# Swapping residues in a nanobody designed against a bacterial nucleotidyltransferase domain

The target is a bacterial nucleotidyltransferase domain-containing protein, or possibly one domain of it: MKDTGLSVATINILVEAFSKYPEIDDVILYGSRAKGNYTSRSDIDLVVKGIISRHIISKILLDLDDSDILYSVDLQSYNDLKNQELIDHIDRVGIVLYKK

The starting design is a nanobody, numbered sequentially and not by an antibody scheme: QVQLVETGGGLVQPGGSLKLSCAASGSDFRVLLEGWYRQAPGKQRELVATMLFNGLPVSEDSVKGRFTISRDNAKNTVYLQMNSLKPEDTAVYYCNALIRNGGARHYWGQGTQVTVSS

Modelled complex:
Amino acid sequence: MKDTGLSVATINILVEAFSKYPEIDDVILYGSRAKGNYTSRSDIDLVVKGIISRHIISKILLDLDDSDILYSVDLQSYNDLKNQELIDHIDRVGIVLYKK
Amino acid sequence: QVQLVETGGGLVQPGGSLKLSCAASGSDFRVLLEGWYRQAPGKQRELVATMLFNGLPVSEDSVKGRFTISRDNAKNTVYLQMNSLKPEDTAVYYCNALIRNGGARHYWGQGTQVTVSS
């Protein structure tokens, strides 16, 4: 069983925030938390699939900033990714946290 | 509409085990997030375990290693396996699902009492 270091409370905050936006199809966790080599201060690295504008990304981040989440969240649109090594990493080890 | 029904609660001695079930019924709904909550007398309801979309279970630290959430997709049923029960686990246990049917909203079951007492 993969250990992301995310608490039940953090997972619920994230999913509830995403559920408010019908533009989102999937949200995928990647990076150290998806690989299981995180530290207690590691960011939550997320990529969002869907018809996602900068405005939507900003609104989600504002909602998360207003929440009880204790970690920095890095949120990017999947369609904006250009680094093939990152895309391959996400496809290989990404953990789906939310699906519309 | 969607209805959640919990079963499996009861009276058990310390160290014992129970398996709670939460059956979802209804039509044309999509489950986004599932969880088990509990509420002891005089306390606020607290989240105990949740399951990610891909079936990865996560439990609250106070019950980690003792409680495990699982799902049977064919039966639309979520379970909470509770082992090594302690008196402090005594509470009404509720299942909750965040469900999309148009907009996304939380649905709650009626709760099932778990009492751990010698």

The site on the target has a helical face (Val8, Ala9, Ile11, Asn12, Val15, Glu16 and Ser19), a strand running from Ile95 to Lys99, and loop residues near the chain ends (Met1, Lys2, Thr4, Leu6, Ser7 and Lys100). The nanobody meets it with its binding loops, CDR1, CDR2 and CDR3, and with part of its framework.

All structures and binding effects here are model predictions, and experiments might show something different. Each trial makes one swap in the nanobody and is compared with the parent sequence, meaning the best design so far.

Trial 1. L32M changes a CDR1 leucine that only grazes the target's Val15, Ser19, Tyr98 and Lys99. Predicted affinity is lower. The model cannot place the variant on the target with confidence, so there are no new contacts to read. Methionine is also hydrophobic but is unbranched and more flexible, and it may support the loop less well.

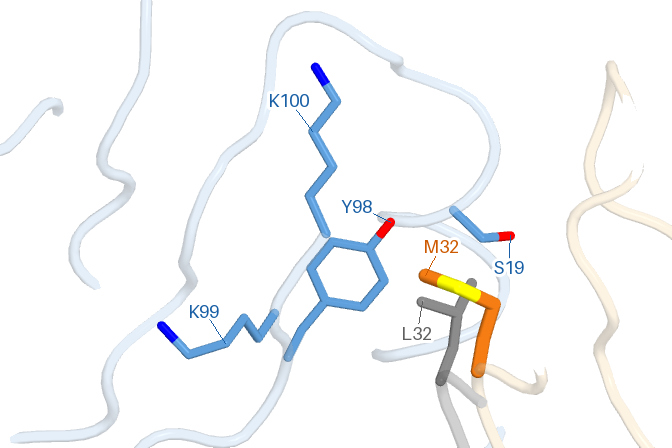
L32M near the target's Ser19, Tyr98, Lys99 and Lys100, with the old side chain in gray, the new one in orange and target residues in blue. These views use one predicted model apiece and draw its polar contacts as dashes; the description keeps to bonds found in a majority of the models.

Trial 2. F53L replaces a CDR2 phenylalanine that lies against Val96 and Lys99 on the target strand. The result is a predicted loss, with no dependable binding arrangement. A broad ring can cover both a valine and the hydrocarbon stem of a lysine, and leucine probably offers too little surface to do the same.

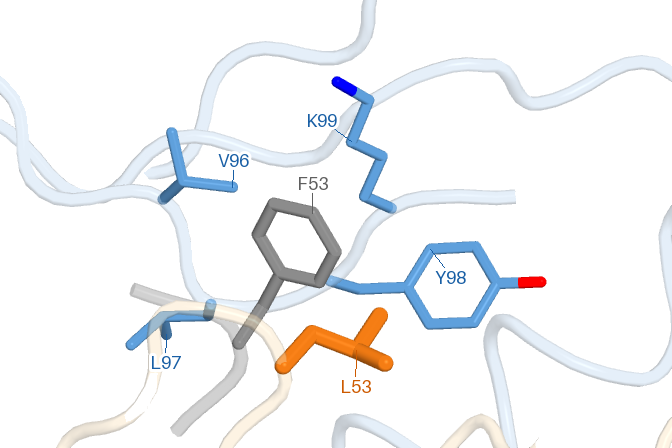
F53L beside the target's Val96, Leu97, Tyr98 and Lys99.

Trial 3. L33V shortens a CDR1 side chain resting on Asn12 and Val15 of the target helix. The modelled interaction gets weaker, and the nanobody's position becomes uncertain. Valine is a carbon shorter and branches next to the backbone, so it may not fit the space that leucine fills.

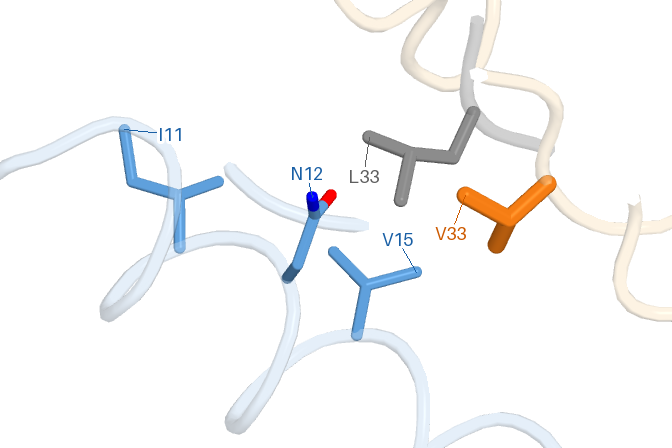
L33V with the target's Ile11, Asn12 and Val15.

Trial 4. L98I acts in CDR3, where the leucine makes only light contact with the target's Val15, Glu16 and Ser19. This variant is a poorer predicted binder and has no reliable placement. Because the two side chains are isomers, the difference presumably lies in shape, though such faint contacts do not settle the cause.

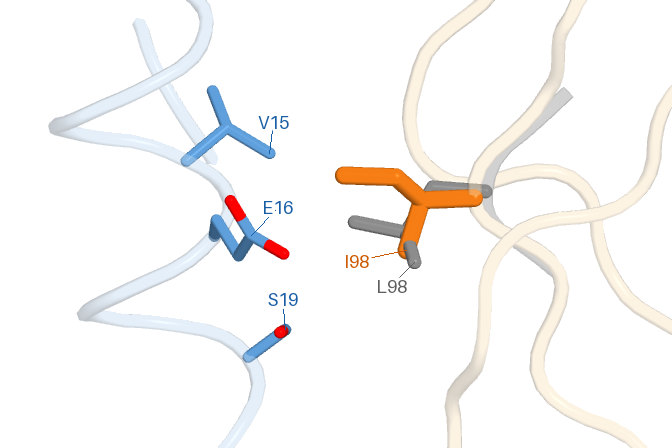
L98I facing the target's Val15, Glu16 and Ser19.

Trial 5. P57R exchanges a CDR2 proline that just brushes the target's Met1. It brings a large predicted gain. Arg57 lies against Met1, and the nanobody's Asn54 gains a hydrogen bond to the backbone of target Val96. Arginine's reach may help, and removing proline's backbone constraint may let the loop settle against the strand. The parent sequence now carries P57R.

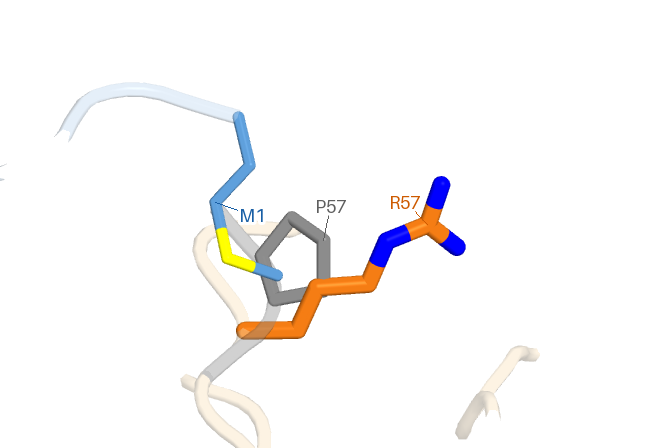
P57R next to the target's Met1.

Trial 6. L33Y puts an aromatic ring in place of the CDR1 leucine touching the target's Asn12 and Val15. Predicted affinity is much lower. Tyr33 reaches the same residues, but framework Leu47 shifts from target Asn12 to Ala9. This suggests that the bulkier side chain nudges the nanobody out of its fit along the helix.

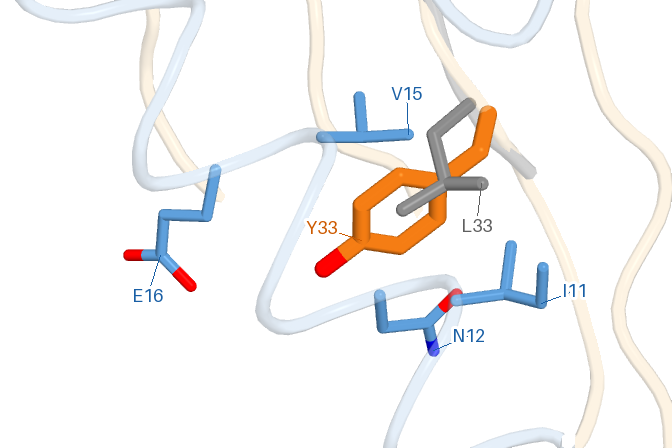
L33Y against the target's Ile11, Asn12, Val15 and Glu16.

Trial 7. V58N introduces a polar amide where a CDR2 valine contacts the target's Val8 and Ile11. The modelled interaction is essentially unchanged. Asn58 keeps Val8, loses Ile11 and forms a hydrogen bond to the backbone of target Leu6. The new bond plausibly offsets the lost hydrophobic contact, and the parent sequence keeps its valine.

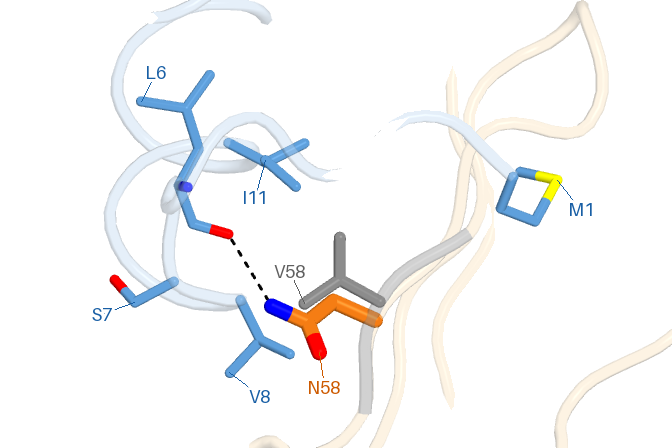
V58N among the target's Met1, Leu6, Ser7, Val8 and Ile11.

Trial 8. L56A trims a CDR2 leucine that skims the target's Lys2 and Leu97. A large predicted loss follows, and the model finds no convincing way to seat the nanobody. Although leucine's contacts are light, its hydrophobic bulk may fill space between the loop and the target that a methyl group leaves empty.

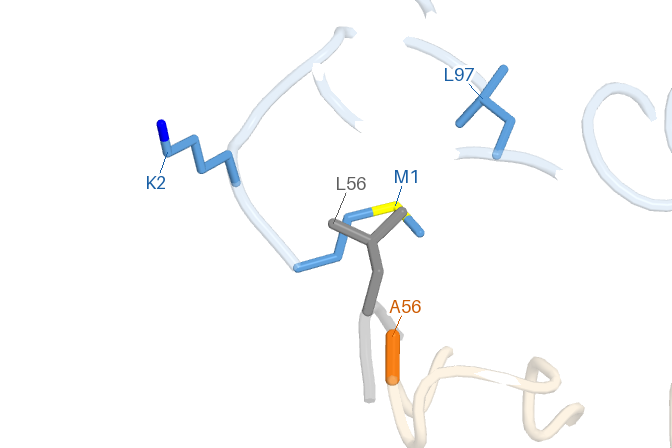
L56A near the target's Met1, Lys2 and Leu97.

Trial 9. R30T replaces a CDR1 arginine that leans on the target's Lys99 and hydrogen-bonds to the backbone of Lys99 and Lys100. The modelled interaction gets weaker. Thr30 makes no lasting contact, probably because it is too short, and a bond gained between nanobody Arg100 and the backbone of target Ser19 does not compensate. An arginine can thus be useful beside lysines when its polar partners are backbone atoms.

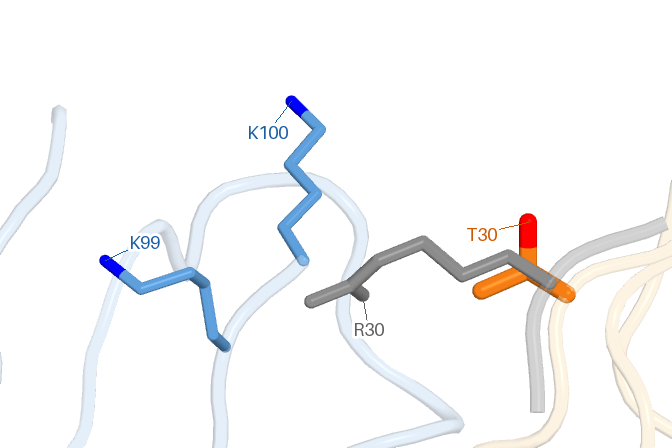
R30T with the target's Lys99 and Lys100.

Trial 10. L52V shortens a CDR2 leucine in contact with the target's Ile11 and Leu97. The variant is a better predicted binder. Val52 keeps only Leu97, while nanobody Leu56 gains target Ile95 and Arg100 bonds to the backbone of target Ser19. Meanwhile, nanobody Phe53 loses target Val96 and Tyr98, and Asn54 loses its bond to Val96. This mixed exchange does not clearly explain the gain, though a somewhat smaller side chain may let the loop sit more comfortably. L52V joins P57R in the parent sequence.

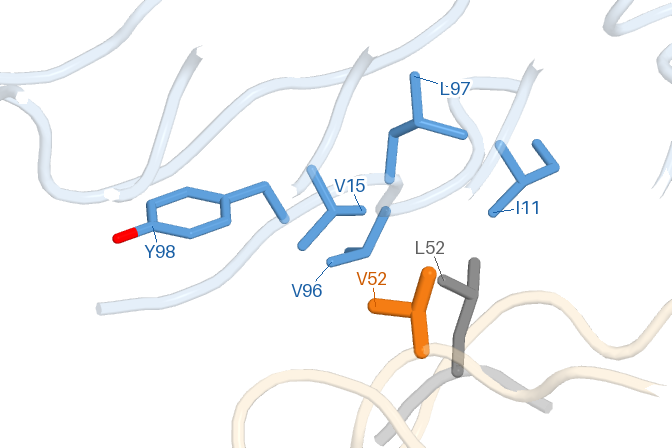
L52V among the target's Ile11, Val15, Val96, Leu97 and Tyr98.

Trial 11. L33Y is tested again, now with Val52 present and Leu33 still touching the target's Asn12 and Val15. The predicted loss is large, and this time the complex has no trustworthy arrangement. Shrinking residue 52 apparently does not make room for tyrosine here.

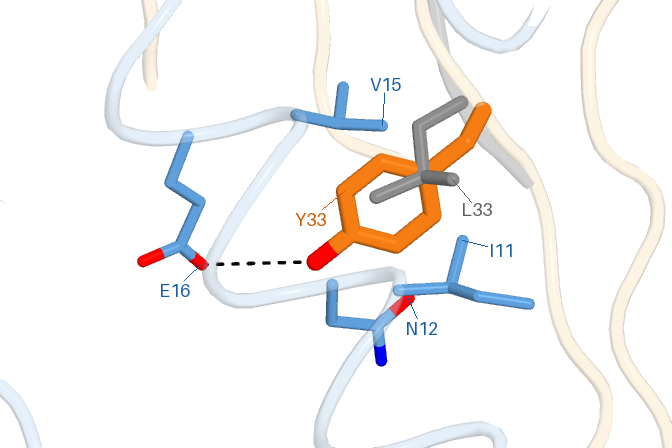
L33Y with the target's Ile11, Asn12, Val15 and Glu16.

Trial 12. R57H substitutes histidine for the CDR2 arginine lying against the target's Met1. Predicted affinity stays about level. His57 also touches Met1, and nanobody Val58 picks up target Ile11. Histidine is shorter and often uncharged, so neither arginine's length nor its full charge seems essential. The parent sequence retains Arg57.

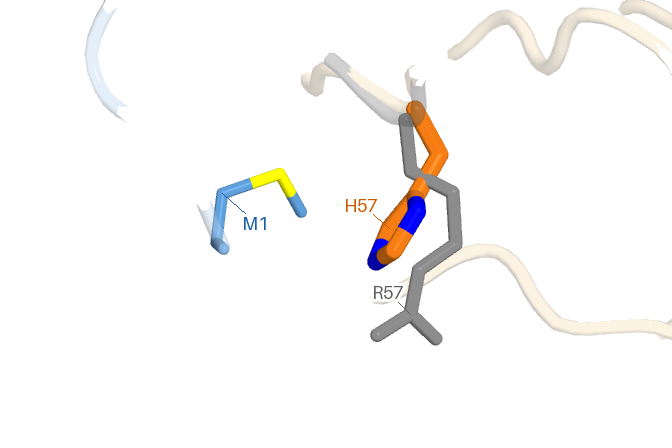
R57H beside the target's Met1.

Trial 13. R57L offers a purely hydrophobic side chain in place of the same arginine on target Met1. The modelled interaction gets much weaker. Leu57 still touches Met1, so the contacts do not account for the drop. With arginine and histidine favored over both proline and leucine, polarity seems to matter here, beyond any freedom gained by removing proline.

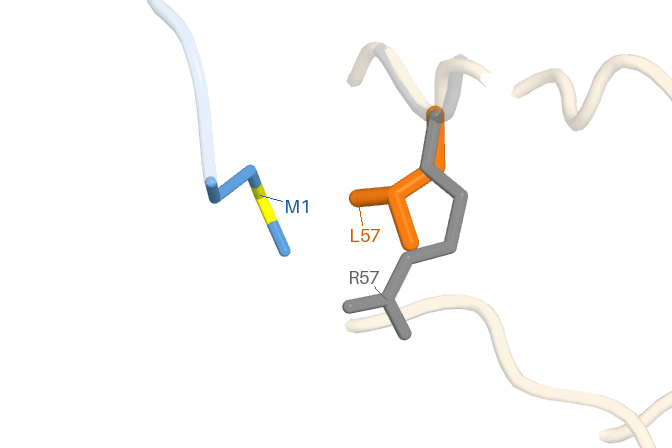
R57L beside the target's Met1.

Trial 14. L33F places a ring without tyrosine's hydroxyl where the CDR1 leucine meets the target's Asn12 and Val15. It is a much poorer predicted binder, and its placement is unresolved. The hydroxyl therefore seems unlikely to be tyrosine's main problem. Smaller valine and both larger rings all fall short, which points to a space closely matched to leucine.

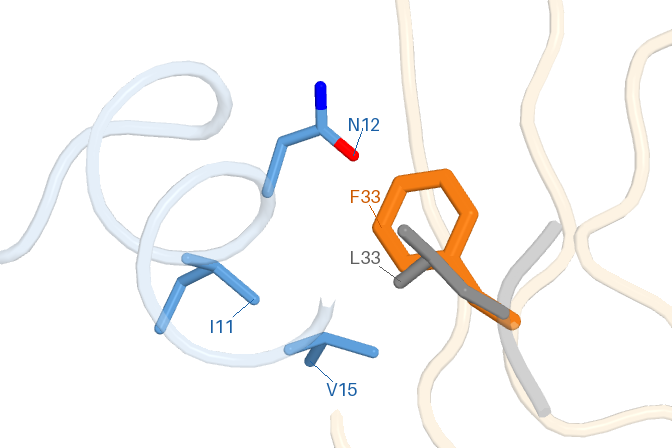
L33F with the target's Ile11, Asn12 and Val15.

Trial 15. L98D puts a negative charge at the CDR3 position that lightly contacts the target's Val15, Glu16 and Ser19. Predicted affinity is far lower, and the model does not settle on a binding arrangement. Aspartate could repel Glu16 and would be costly to bury near Val15. Since isoleucine also brings a predicted loss, leucine's shape probably counts along with its hydrophobicity.

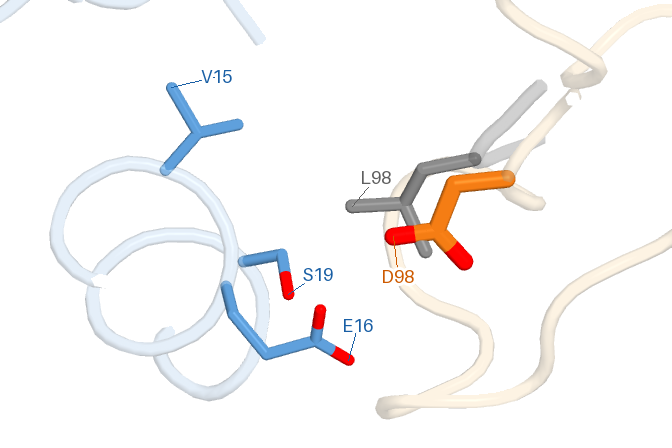
L98D laid onto the earlier design's pose, near the target's Val15, Glu16 and Ser19.

Trial 16. H106G removes a CDR3 side chain that both rests on and hydrogen-bonds to the target's Glu16. The outcome is a large predicted loss. Gly106 has no persistent contact, and although nanobody Leu98 gains Glu16 and Leu56 gains target Leu97, neither replaces the bond. The acidic group likely needs its polar partner, and glycine may also loosen the loop.

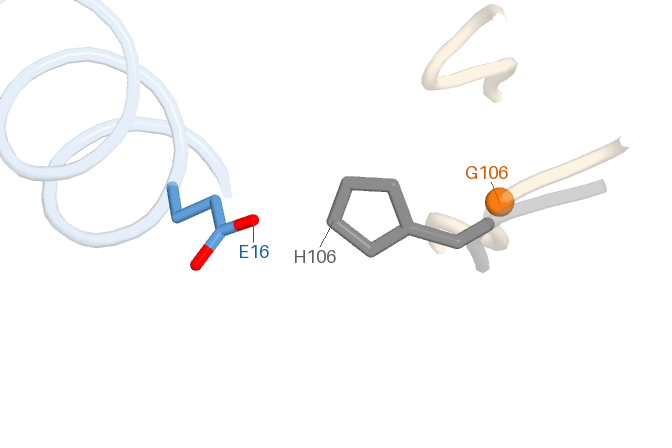
H106G opposite the target's Glu16.

Trial 17. L56W enlarges the CDR2 leucine, which now touches the target's Thr4, Ile11 and Ile95. The modelled interaction gets stronger. Trp56 keeps those partners and adds Met1 and Leu97. Nanobody Phe53 also gains target Val96 and Leu97, and Arg30 gains a bond to the backbone of target Lys99. The broad ring appears to fill a largely hydrophobic patch between the target's N-terminus, helix and strand, consistent with alanine's predicted loss here. L56W is carried into the parent sequence.

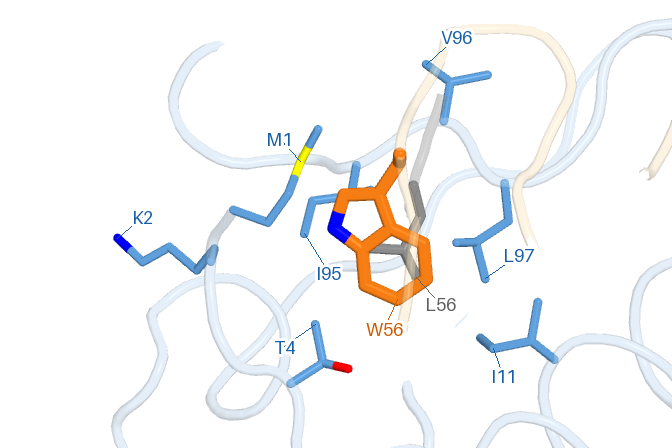
L56W among the target's Met1, Lys2, Thr4, Ile11, Ile95, Val96 and Leu97.

Trial 18. R100A cuts back the CDR3 arginine that hydrogen-bonds to the target's Tyr98. Predicted affinity falls steeply. Ala100 makes no sustained contact, nanobody Phe53 loses target Leu97 and Tyr98, and Thr50 loses target Ile11, which Val58 now touches. The arginine may serve as an anchor that also keeps CDR2 seated.

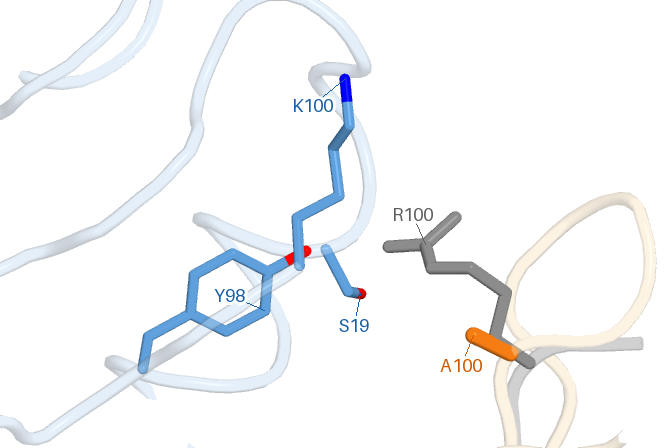
R100A near the target's Ser19, Tyr98 and Lys100.

Trial 19. V52A further shrinks a CDR2 residue that now only grazes the target's Ile11, Val15, Val96 and Leu97. The variant is a far poorer predicted binder. Ala52 just brushes Leu97, nanobody Phe53 loses that residue, and Arg30 loses its bond to target Lys99, although Val58 gains target Ser7 and Ile11. Valine may act as a spacer, with leucine somewhat too large and alanine too small.

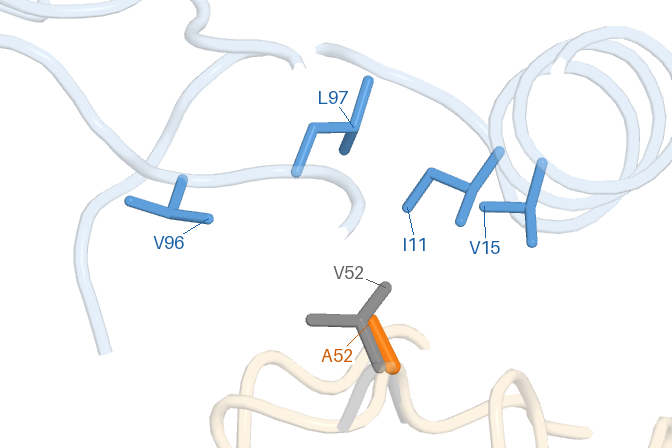
V52A with the target's Ile11, Val15, Val96 and Leu97.

The best design overall is the parent sequence from trial 17, combining L52V, L56W and P57R, all in CDR2. It is a much better predicted binder than the starting design, and its interface is modelled with confidence.

Its sequence is: QVQLVETGGGLVQPGGSLKLSCAASGSDFRVLLEGWYRQAPGKQRELVATMVFNGWRVSEDSVKGRFTISRDNAKNTVYLQMNSLKPEDTAVYYCNALIRNGGARHYWGQGTQVTVSS

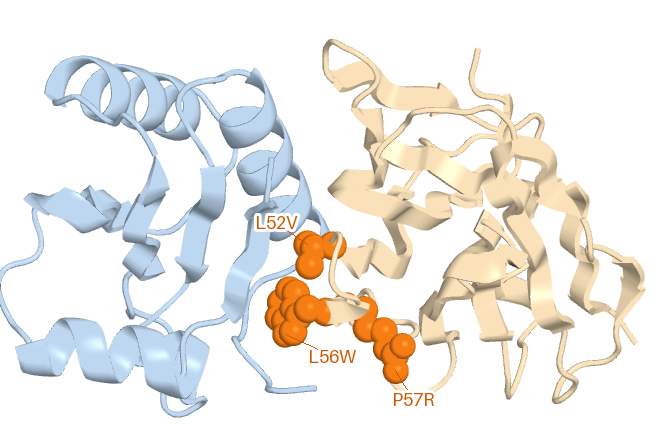
The whole final complex, with the target in pale blue, the nanobody in pale orange and the side chains that differ from the start as orange spheres.

Against this target, the predictions favor a hydrophobic core with polar anchors around it. The nanobody needs a large aromatic side chain at 56 to cover the target's Met1, Thr4, Ile11, Ile95 and Leu97, phenylalanine at 53 along the strand, and a modest valine at 52. Leucine is preferred at 33, against target Asn12 and Val15, and also at 32 and 98. Nanobody Leu47, Thr50 and Glu60 meet the helix around target Val8, with Thr50 bonding to Asn12, and Asn54 bonds to the backbone of target Val96, but these positions remain untested.

The favored anchors are nanobody Arg30 for the backbone of target Lys99 and Lys100, Arg100 for target Tyr98, and His106 for target Glu16. Position 57 suits arginine or histidine, and 58 accepts valine or asparagine. The predictions argue against shortening the anchors, aromatic rings at 33, aspartate at 98, proline or leucine at 57, and alanine at 52 or 56. They also counsel care with lightly touching residues, where even a conservative swap can lower predicted affinity.